# Antibody mutations against the Ensifer DUF982 domain-containing protein

Target sequence: MVESWNKCVIISLPELDGAQIVWTPNKATVLLGENWPAASGVAYFDAVDKCSDAMVGTYPWEQVRVAFIAAIAEAKVTRLR

Starting heavy and light chains, each numbered sequentially: VH: EVKLEESGGGLVQPGGSMKLSCAASGFTLSNYEINWVRQSPEKGLEWVAEINKGGNSEAIYYAESVKERFTILRDDSKSSVYLQMNSLRAEDTGIYYCSRDLAEIDGKPALLFDVWGAGTTVTVSS VL: DIQMTQSPTSLSASVGETVTITCRTSENIYKLLTWYQQKQGKSPQVLVYNSNNLADGVPSRFSGSGSGTQYSLKINSLQPEDFGTYYCQHIKKDSVTFGGGTKLEIK

A model of the two together, with the target as the first chain:
Amino acid sequence: MVESWNKCVIISLPELDGAQIVWTPNKATVLLGENWPAASGVAYFDAVDKCSDAMVGTYPWEQVRVAFIAAIAEAKVTRLR
Amino acid sequence: EVKLEESGGGLVQPGGSMKLSCAASGFTLSNYEINWVRQSPEKGLEWVAEINKGGNSEAIYYAESVKERFTILRDDSKSSVYLQMNSLRAEDTGIYYCSRDLAEIDGKPALLFDVWGAGTTVTVSS
Amino acid sequence: DIQMTQSPTSLSASVGETVTITCRTSENIYKLLTWYQQKQGKSPQVLVYNSNNLADGVPSRFSGSGSGTQYSLKINSLQPEDFGTYYCQHIKKDSVTFGGGTKLEIK
Repeated sequence: MVESWNKCVIISLPELDGAQIVWTPNKATVLLGENWPAASGVAYFDAVDKCSDAMVGTYPWEQVRVAFIAAIAEAKVTRLR
Repeated sequence: EVKLEESGGGLVQPGGSMKLSCAASGFTLSNYEINWVRQSPEKGLEWVAEINKGGNSEAIYYAESVKERFTILRDDSKSSVYLQMNSLRAEDTGIYYCSRDLAEIDGKPALLFDVWGAGTTVTVSS
Repeated sequence: DIQMTQSPTSLSASVGETVTITCRTSENIYKLLTWYQQKQGKSPQVLVYNSNNLADGVPSRFSGSGSGTQYSLKINSLQPEDFGTYYCQHIKKDSVTFGGGTKLEIK
């Protein structure tokens, strides 16, 4: 089964050209690990943990989206959607 | 092939209610977000409401001018989206379109409405 | 909310001329701007998305440009079928904004 969020998240990150569209915890994990402005903060680590749990099937994907949005706000990353 | 068709418009008095329907054909409605947009000579195109793929209340949005008076709903089993309009005002007069939101093209972000219906006219007149 | 200011509001031009329509935004929208064409009595159709990408089937005489807060739609060598109304649009996470429109008329 190919699973995605009901609504994507679109962000702009300083290191990457163009806006990044995120439909899944998998993509969110890559951005959090490789392209995030700072690997710190309560919301950051919560999002990392929840993305990991969702990829192994132990956490609801829609709630991961909520945690990812909180990490975006914490890091002051530009959110376009 | 891919179509949206609006219906339910007409004449209504201020303070009245009306329900618009948007019927989808040629694609699987449950895979898409749907928007209502209205048009008048004074304001041009004006976004009204958006409903996400699952219809979750957390991702249903309304223009400030219609908030708490309009409700967007979807019934994917009937391939339809609805706009319930209450407490109608003269400024709600216009042509109402439903449109399909397309978040990406070829894997890249693209934020646009790629399919529009022909519209249904709502006239709020005392 | 984002404000989108489209200019001019109306424009008269002859077939064969080149015209430019502008859309200015109150904040950086990262090139996530879409242009629509609406012919009289019809619903809008996508012309350009992401500032400078032509939608399928749109003639190459149309081009979009811009970044940040300033965007333009250029129509080279106007044809009779190009007359109508043009709108810019930006979609945010919880709202959608259209420009006020530009009516393009013959002569």

All structures and outcomes below are computational predictions, and none has been checked by experiment.

## Design 1: heavy glutamate 104 to valine, light lysine 93 to glutamine

In the model, this pair appears to compromise binding severely relative to the starting antibody, our reference. Heavy Glu104 in CDR-H3 originally rests against target Ile21 and hydrogen-bonds to Trp23, while light Lys93 in CDR-L3 lies against target Arg79 and Arg81. The mutant cannot be placed reliably, and neither mutation can be blamed individually.

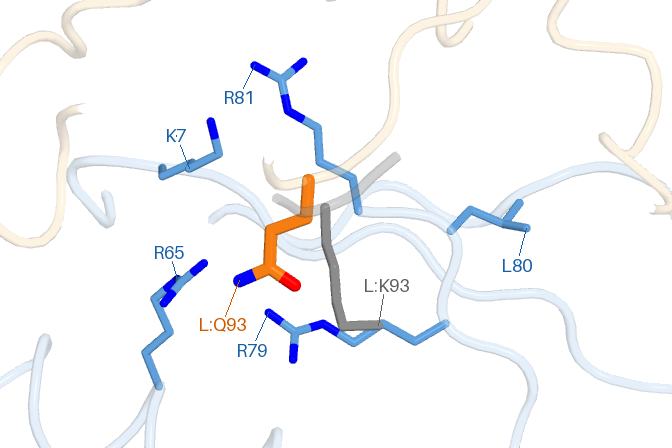
Light lysine 93 to glutamine near target Lys7, Arg65 and Arg79 to Arg81, with the old side chain gray, the new one orange and target residues blue. Each close-up shows one of several predicted models, with close polar atoms joined by dashes; the text follows the consensus of the predictions, so the two can differ.

## Design 2: light lysine 93 to proline

The antibody carrying light Pro93 is predicted to outperform the reference, and replaces it. Proline keeps the contacts with target Arg79 and Arg81 and adds Leu80, while heavy Lys53 gains a hydrogen bond to the target Asn6 backbone. Stiffening the loop and removing a positive charge beside arginines are both plausible benefits.

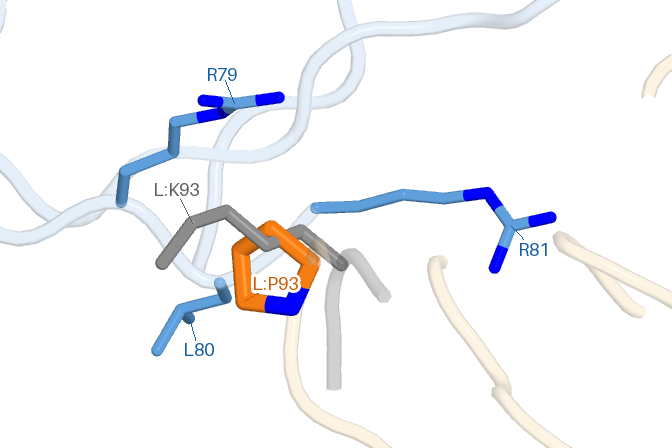
Light lysine 93 to proline beside target Arg79, Leu80 and Arg81.

## Design 3: heavy glycine 54 to arginine

With heavy Arg54, predicted binding holds about level, so the reference stays. This CDR-H2 position goes from grazing target Asn6 to packing against it. Heavy Lys53 picks up target Trp23 but loses its hydrogen bond to the Asn6 backbone, which may cancel the gain.

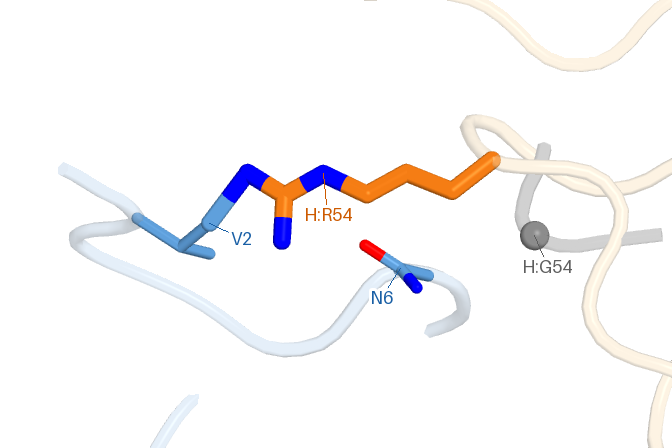
Heavy glycine 54 to arginine with target Val2 and Asn6.

## Design 4: heavy glutamate 104 to isoleucine, heavy glycine 107 to arginine

These CDR-H3 mutations appear to weaken modelled binding drastically and are discarded. Heavy Gly107 only skimmed target Ile21, whereas heavy Glu104 engaged Ile21 and Trp23. No trustworthy complex emerges. As in design 1, a branched hydrophobic side chain cannot supply glutamate's hydrogen bond, though the accompanying mutation again clouds the cause.

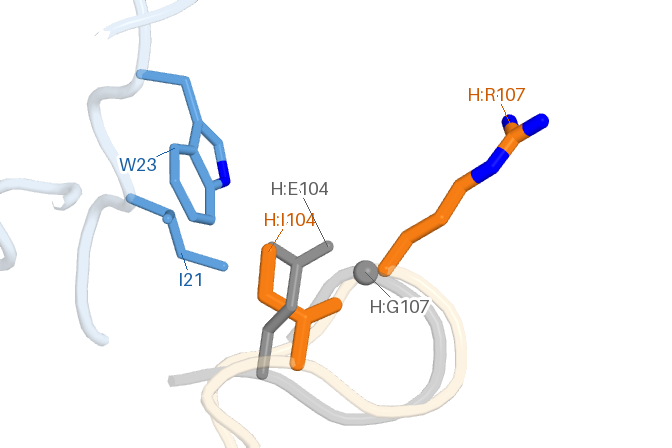
Heavy glutamate 104 to isoleucine and glycine 107 to arginine, with target Ile21 and Trp23.

## Design 5: heavy asparagine 52 to glycine, heavy alanine 103 to methionine

This version underperforms the reference in predicted binding and is dropped. Heavy Met103 extends alanine's contact with target Arg81 to Cys8 and Trp23, but heavy Gly52 gives up a faint contact with target Lys7. Heavy Lys53 also loses its hydrogen bond to target Asn6, so a loosened CDR-H2 may outweigh the added packing.

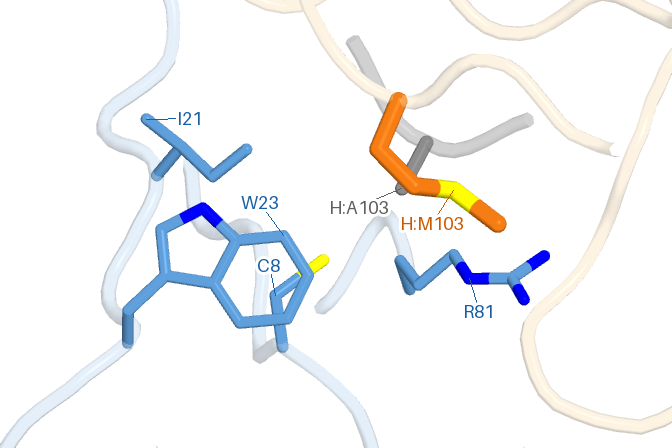
Heavy alanine 103 to methionine among target Cys8, Ile21, Trp23 and Arg81.

## Design 6: heavy aspartate 101 to asparagine, heavy leucine 111 to tryptophan

With both CDR-H3 mutations, computed binding worsens and the reference stands. Heavy Trp111 touches target Ile10 and Arg81, just as leucine did. Neutral heavy Asn101 loses the salt bridge to target Arg81, and heavy Glu33 loses its own, although heavy Glu50 gains one. Poorer charge pairing is a likely cost, but tryptophan's bulk could contribute.

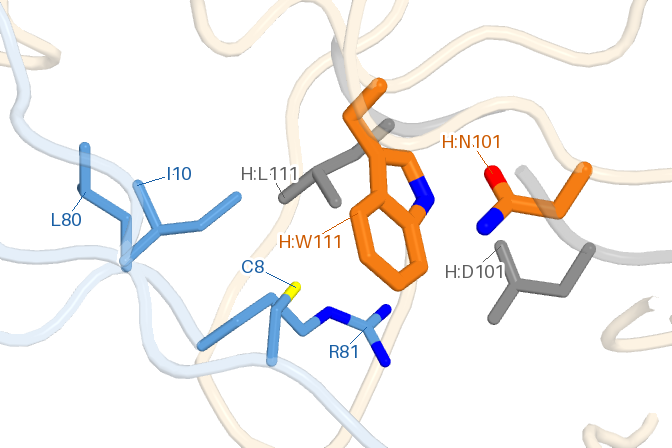
Heavy aspartate 101 to asparagine and leucine 111 to tryptophan, with target Cys8, Ile10, Leu80 and Arg81.

## Design 7: heavy glycine 54 to aspartate

By prediction, heavy Asp54 appears to compromise binding and is not kept. It trades glycine's marginal contact with target Asn6 for a salt bridge to Arg65, on a helix. That change of partner suggests a shifted pose, which may fit less well overall.

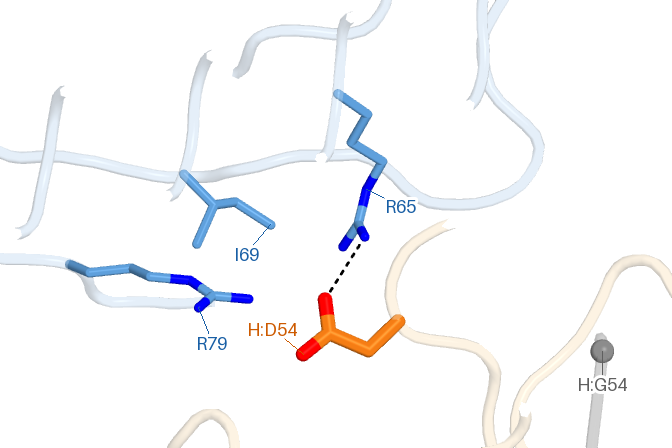
Heavy glycine 54 to aspartate with target Arg65, Ile69 and Arg79, the old binder overlaid on the new pose.

## Design 8: heavy glutamate 33 to aspartate, light isoleucine 91 to valine

The antibody with these shorter side chains is expected to bind less well than the reference, which stays. Heavy Asp33 in CDR-H1 retains the salt bridges to target Lys7 and Arg81, and light Val91, like isoleucine, only brushes target Leu80 and Arg81. The contacts don't explain the decline.

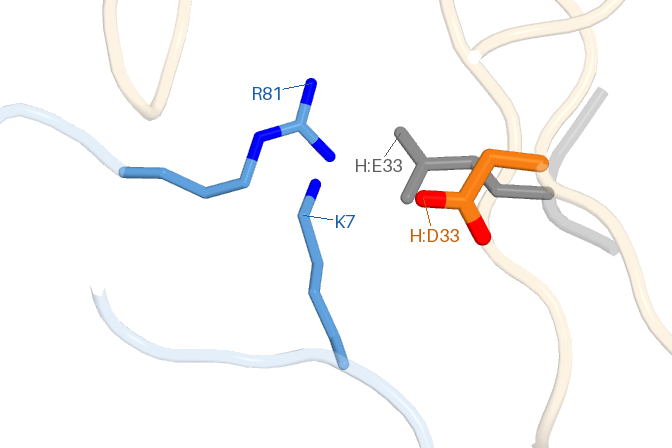
Heavy glutamate 33 to aspartate beside target Lys7 and Arg81.

## Design 9: heavy glycine 107 to phenylalanine

With heavy Phe107, predicted binding worsens, so glycine stays. The ring makes no more than glycine's glancing contact with target Ile21. Perhaps CDR-H3 needs a backbone shape here that glycine adopts more easily.

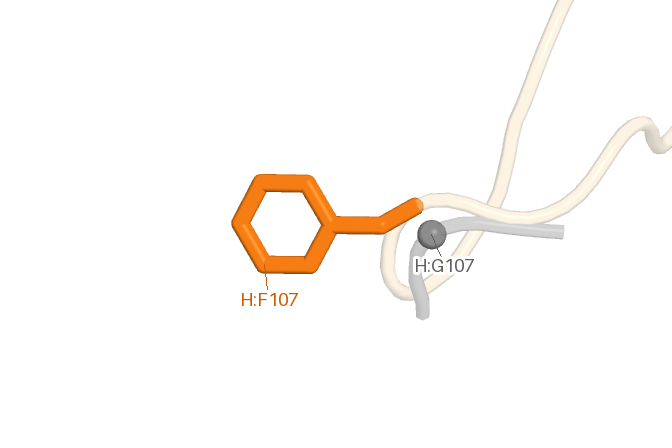
Heavy glycine 107 to phenylalanine, with no target residue close enough to draw.

## Design 10: heavy glycine 107 to tryptophan

Heavy Trp107 also appears to weaken modelled binding and is dropped. It still hardly reaches target Ile21, and heavy Glu104 loses its packing against target Trp23. Bulk here seems to disturb the loop without adding useful contact.

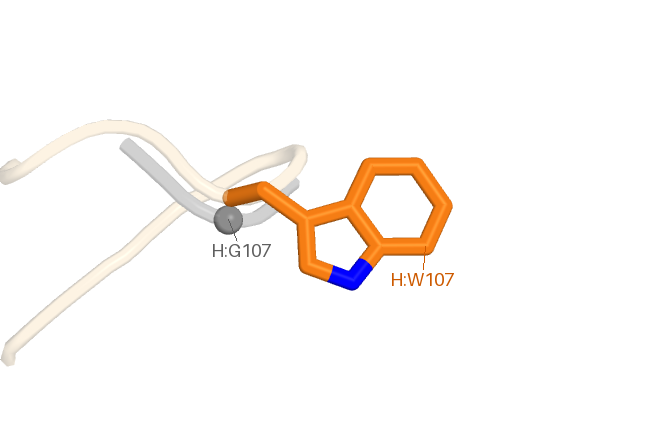
Heavy glycine 107 to tryptophan, with no target residue within drawing range.

## Design 11: heavy glutamate 33 to methionine, heavy glycine 54 to arginine

This combination outperforms the reference in predicted binding and takes its place. Heavy Met33 exchanges salt bridges with target Lys7 and Arg81 for packing against Lys7, while heavy Glu50 picks up Arg81. Heavy Arg54 hydrogen-bonds to target Asn6, heavy Asn52 packs against it, and heavy Lys53 now bonds to it backbone to backbone.

Arginine alone was neutral in design 3, so methionine seems to make the difference, at least in this pairing. It may suit lysine's hydrocarbon stem while relieving a crowd of acidic side chains.

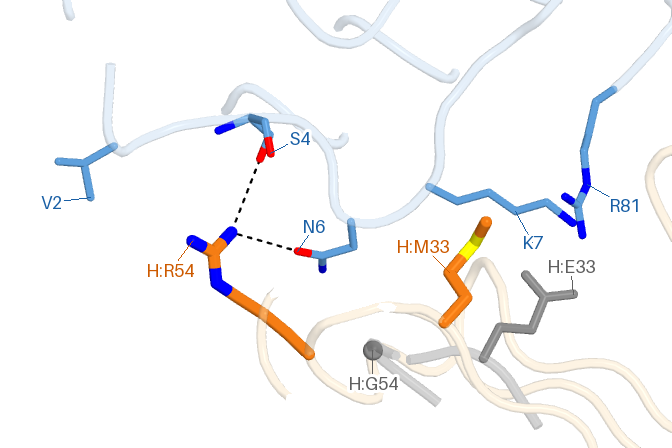
Heavy glutamate 33 to methionine and glycine 54 to arginine, with target Val2, Ser4, Asn6, Lys7 and Arg81.

## Design 12: light proline 93 to glutamine

With light Gln93, computed binding worsens sharply, so proline stays. Glutamine hydrogen-bonds to the backbone at target Arg79 and Leu80, and light Asp94 gains salt bridges to target Lys7 and Arg79. However, proline's packing on target Leu80 and Arg81 disappears, as does its backbone hydrogen bond to Lys7. Shape apparently matters more here than extra polar contacts.

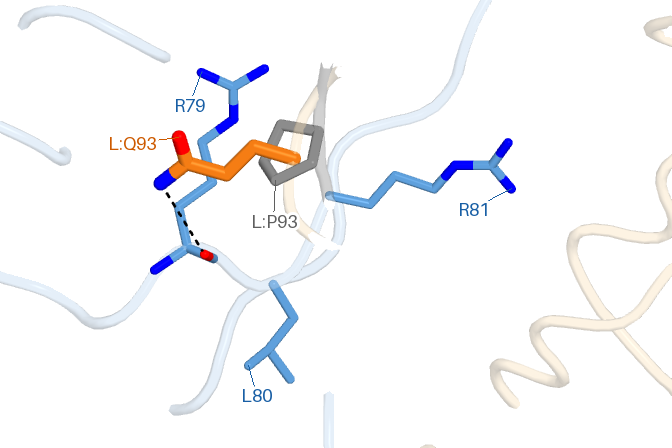
Light proline 93 to glutamine beside target Arg79, Leu80 and Arg81.

## Design 13: light isoleucine 91 to leucine

In the model, light Leu91 appears to compromise binding and is not retained. Both isomers pack against target Arg81, and light Tyr30 and Asp94 even gain contacts with target Ser12 and Arg79, respectively. Nothing in these contacts accounts for the loss.

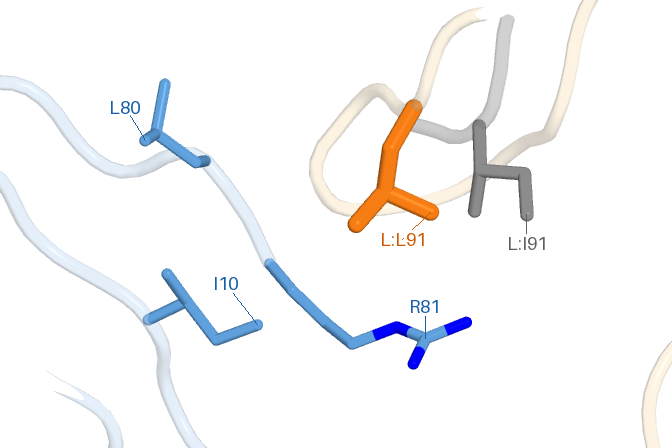
Light isoleucine 91 to leucine near target Ile10, Leu80 and Arg81.

## Design 14: heavy glycine 107 to methionine, light leucine 32 to methionine

The double methionine mutant is predicted to fall far short of the reference and is discarded. Light Leu32 in CDR-L1 had packed against target Leu80, and heavy Gly107 had grazed target Ile21, but now no dependable pose is found. Losing the glycine is suspect given designs 9 and 10, though either mutation could contribute.

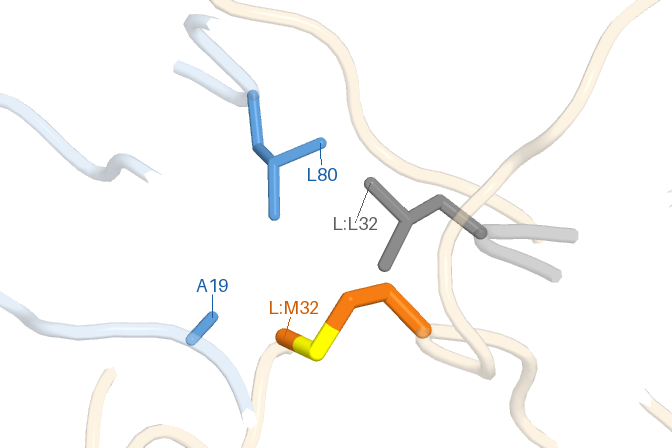
Light leucine 32 to methionine with target Ala19 and Leu80.

## Design 15: heavy asparagine 56 to threonine

With heavy Thr56, predicted binding improves, making this the reference. Asparagine only brushed target Asn6 and Glu62, whereas threonine hydrogen-bonds to Asn6. Its compact, hydroxyl-bearing side chain probably helps CDR-H2 hold that target loop.

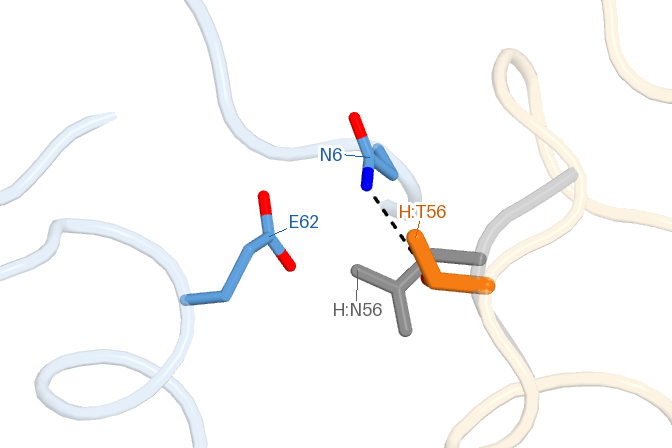
Heavy asparagine 56 to threonine with target Asn6 and Glu62.

## Design 16: heavy aspartate 101 to glutamate, light tyrosine 30 to phenylalanine

These conservative mutations appear to weaken computed binding, leaving the reference unchanged. Heavy Glu101 keeps the salt bridge to target Arg81, and light Phe30 still packs against target Thr78 and Leu80. Contacts around target Arg81 grow, but heavy Lys53 loses a hydrogen bond to target Ser4, hinting at a small shift that either mutation might cause.

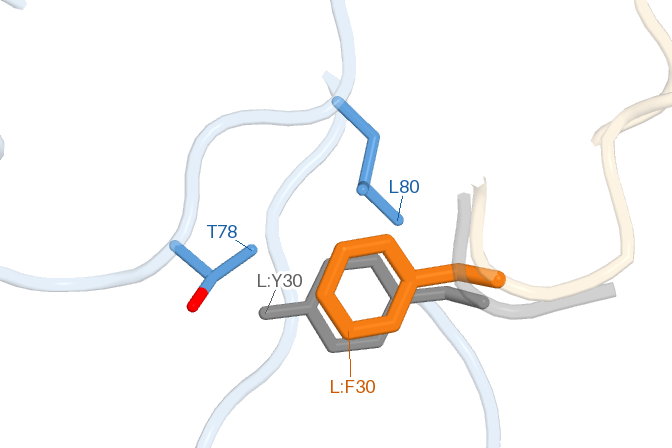
Light tyrosine 30 to phenylalanine beside target Thr78 and Leu80.

## The best design and what this target wants

Design 15 is best overall, with a confidently modelled interface and far better predicted binding than the start. It carries heavy Met33, Arg54 and Thr56, plus light Pro93.

Final sequences: VH: EVKLEESGGGLVQPGGSMKLSCAASGFTLSNYMINWVRQSPEKGLEWVAEINKRGTSEAIYYAESVKERFTILRDDSKSSVYLQMNSLRAEDTGIYYCSRDLAEIDGKPALLFDVWGAGTTVTVSS VL: DIQMTQSPTSLSASVGETVTITCRTSENIYKLLTWYQQKQGKSPQVLVYNSNNLADGVPSRFSGSGSGTQYSLKINSLQPEDFGTYYCQHIKPDSVTFGGGTKLEIK

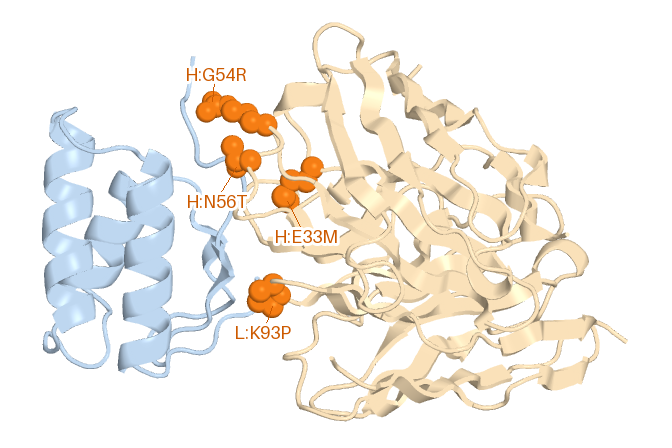
The whole final complex, with the target pale blue, the binder pale orange and side chains differing from the start as orange spheres.

The predictions favor acidic partners for the target's basic residues: heavy Glu50 for Lys7 and Arg81, and heavy Asp101 for Arg81. Beside these they favor nonpolar packing, with heavy Met33 on target Lys7 and light Pro93 against target Arg79 to Arg81. Target Asn6 suits a polar CDR-H2, with a backbone hydrogen bond from heavy Lys53, packing from heavy Arg54 and a hydrogen bond to heavy Thr56.

The target's hydrophobic patches are covered by heavy Pro109 at Ile10, Ala19 and Ile21, and by light Tyr30 and Leu32 at Leu80. Heavy Ala103 and Glu104 meet target Trp23, and glutamate's hydrogen bond looks worth keeping, although it was never removed in isolation.

The models argue against bulk at heavy 107, aspartate at heavy 54, glutamine at light 93 and leucine at light 91. Added contacts alone are a poor guide, since several designs gain them while losing predicted affinity.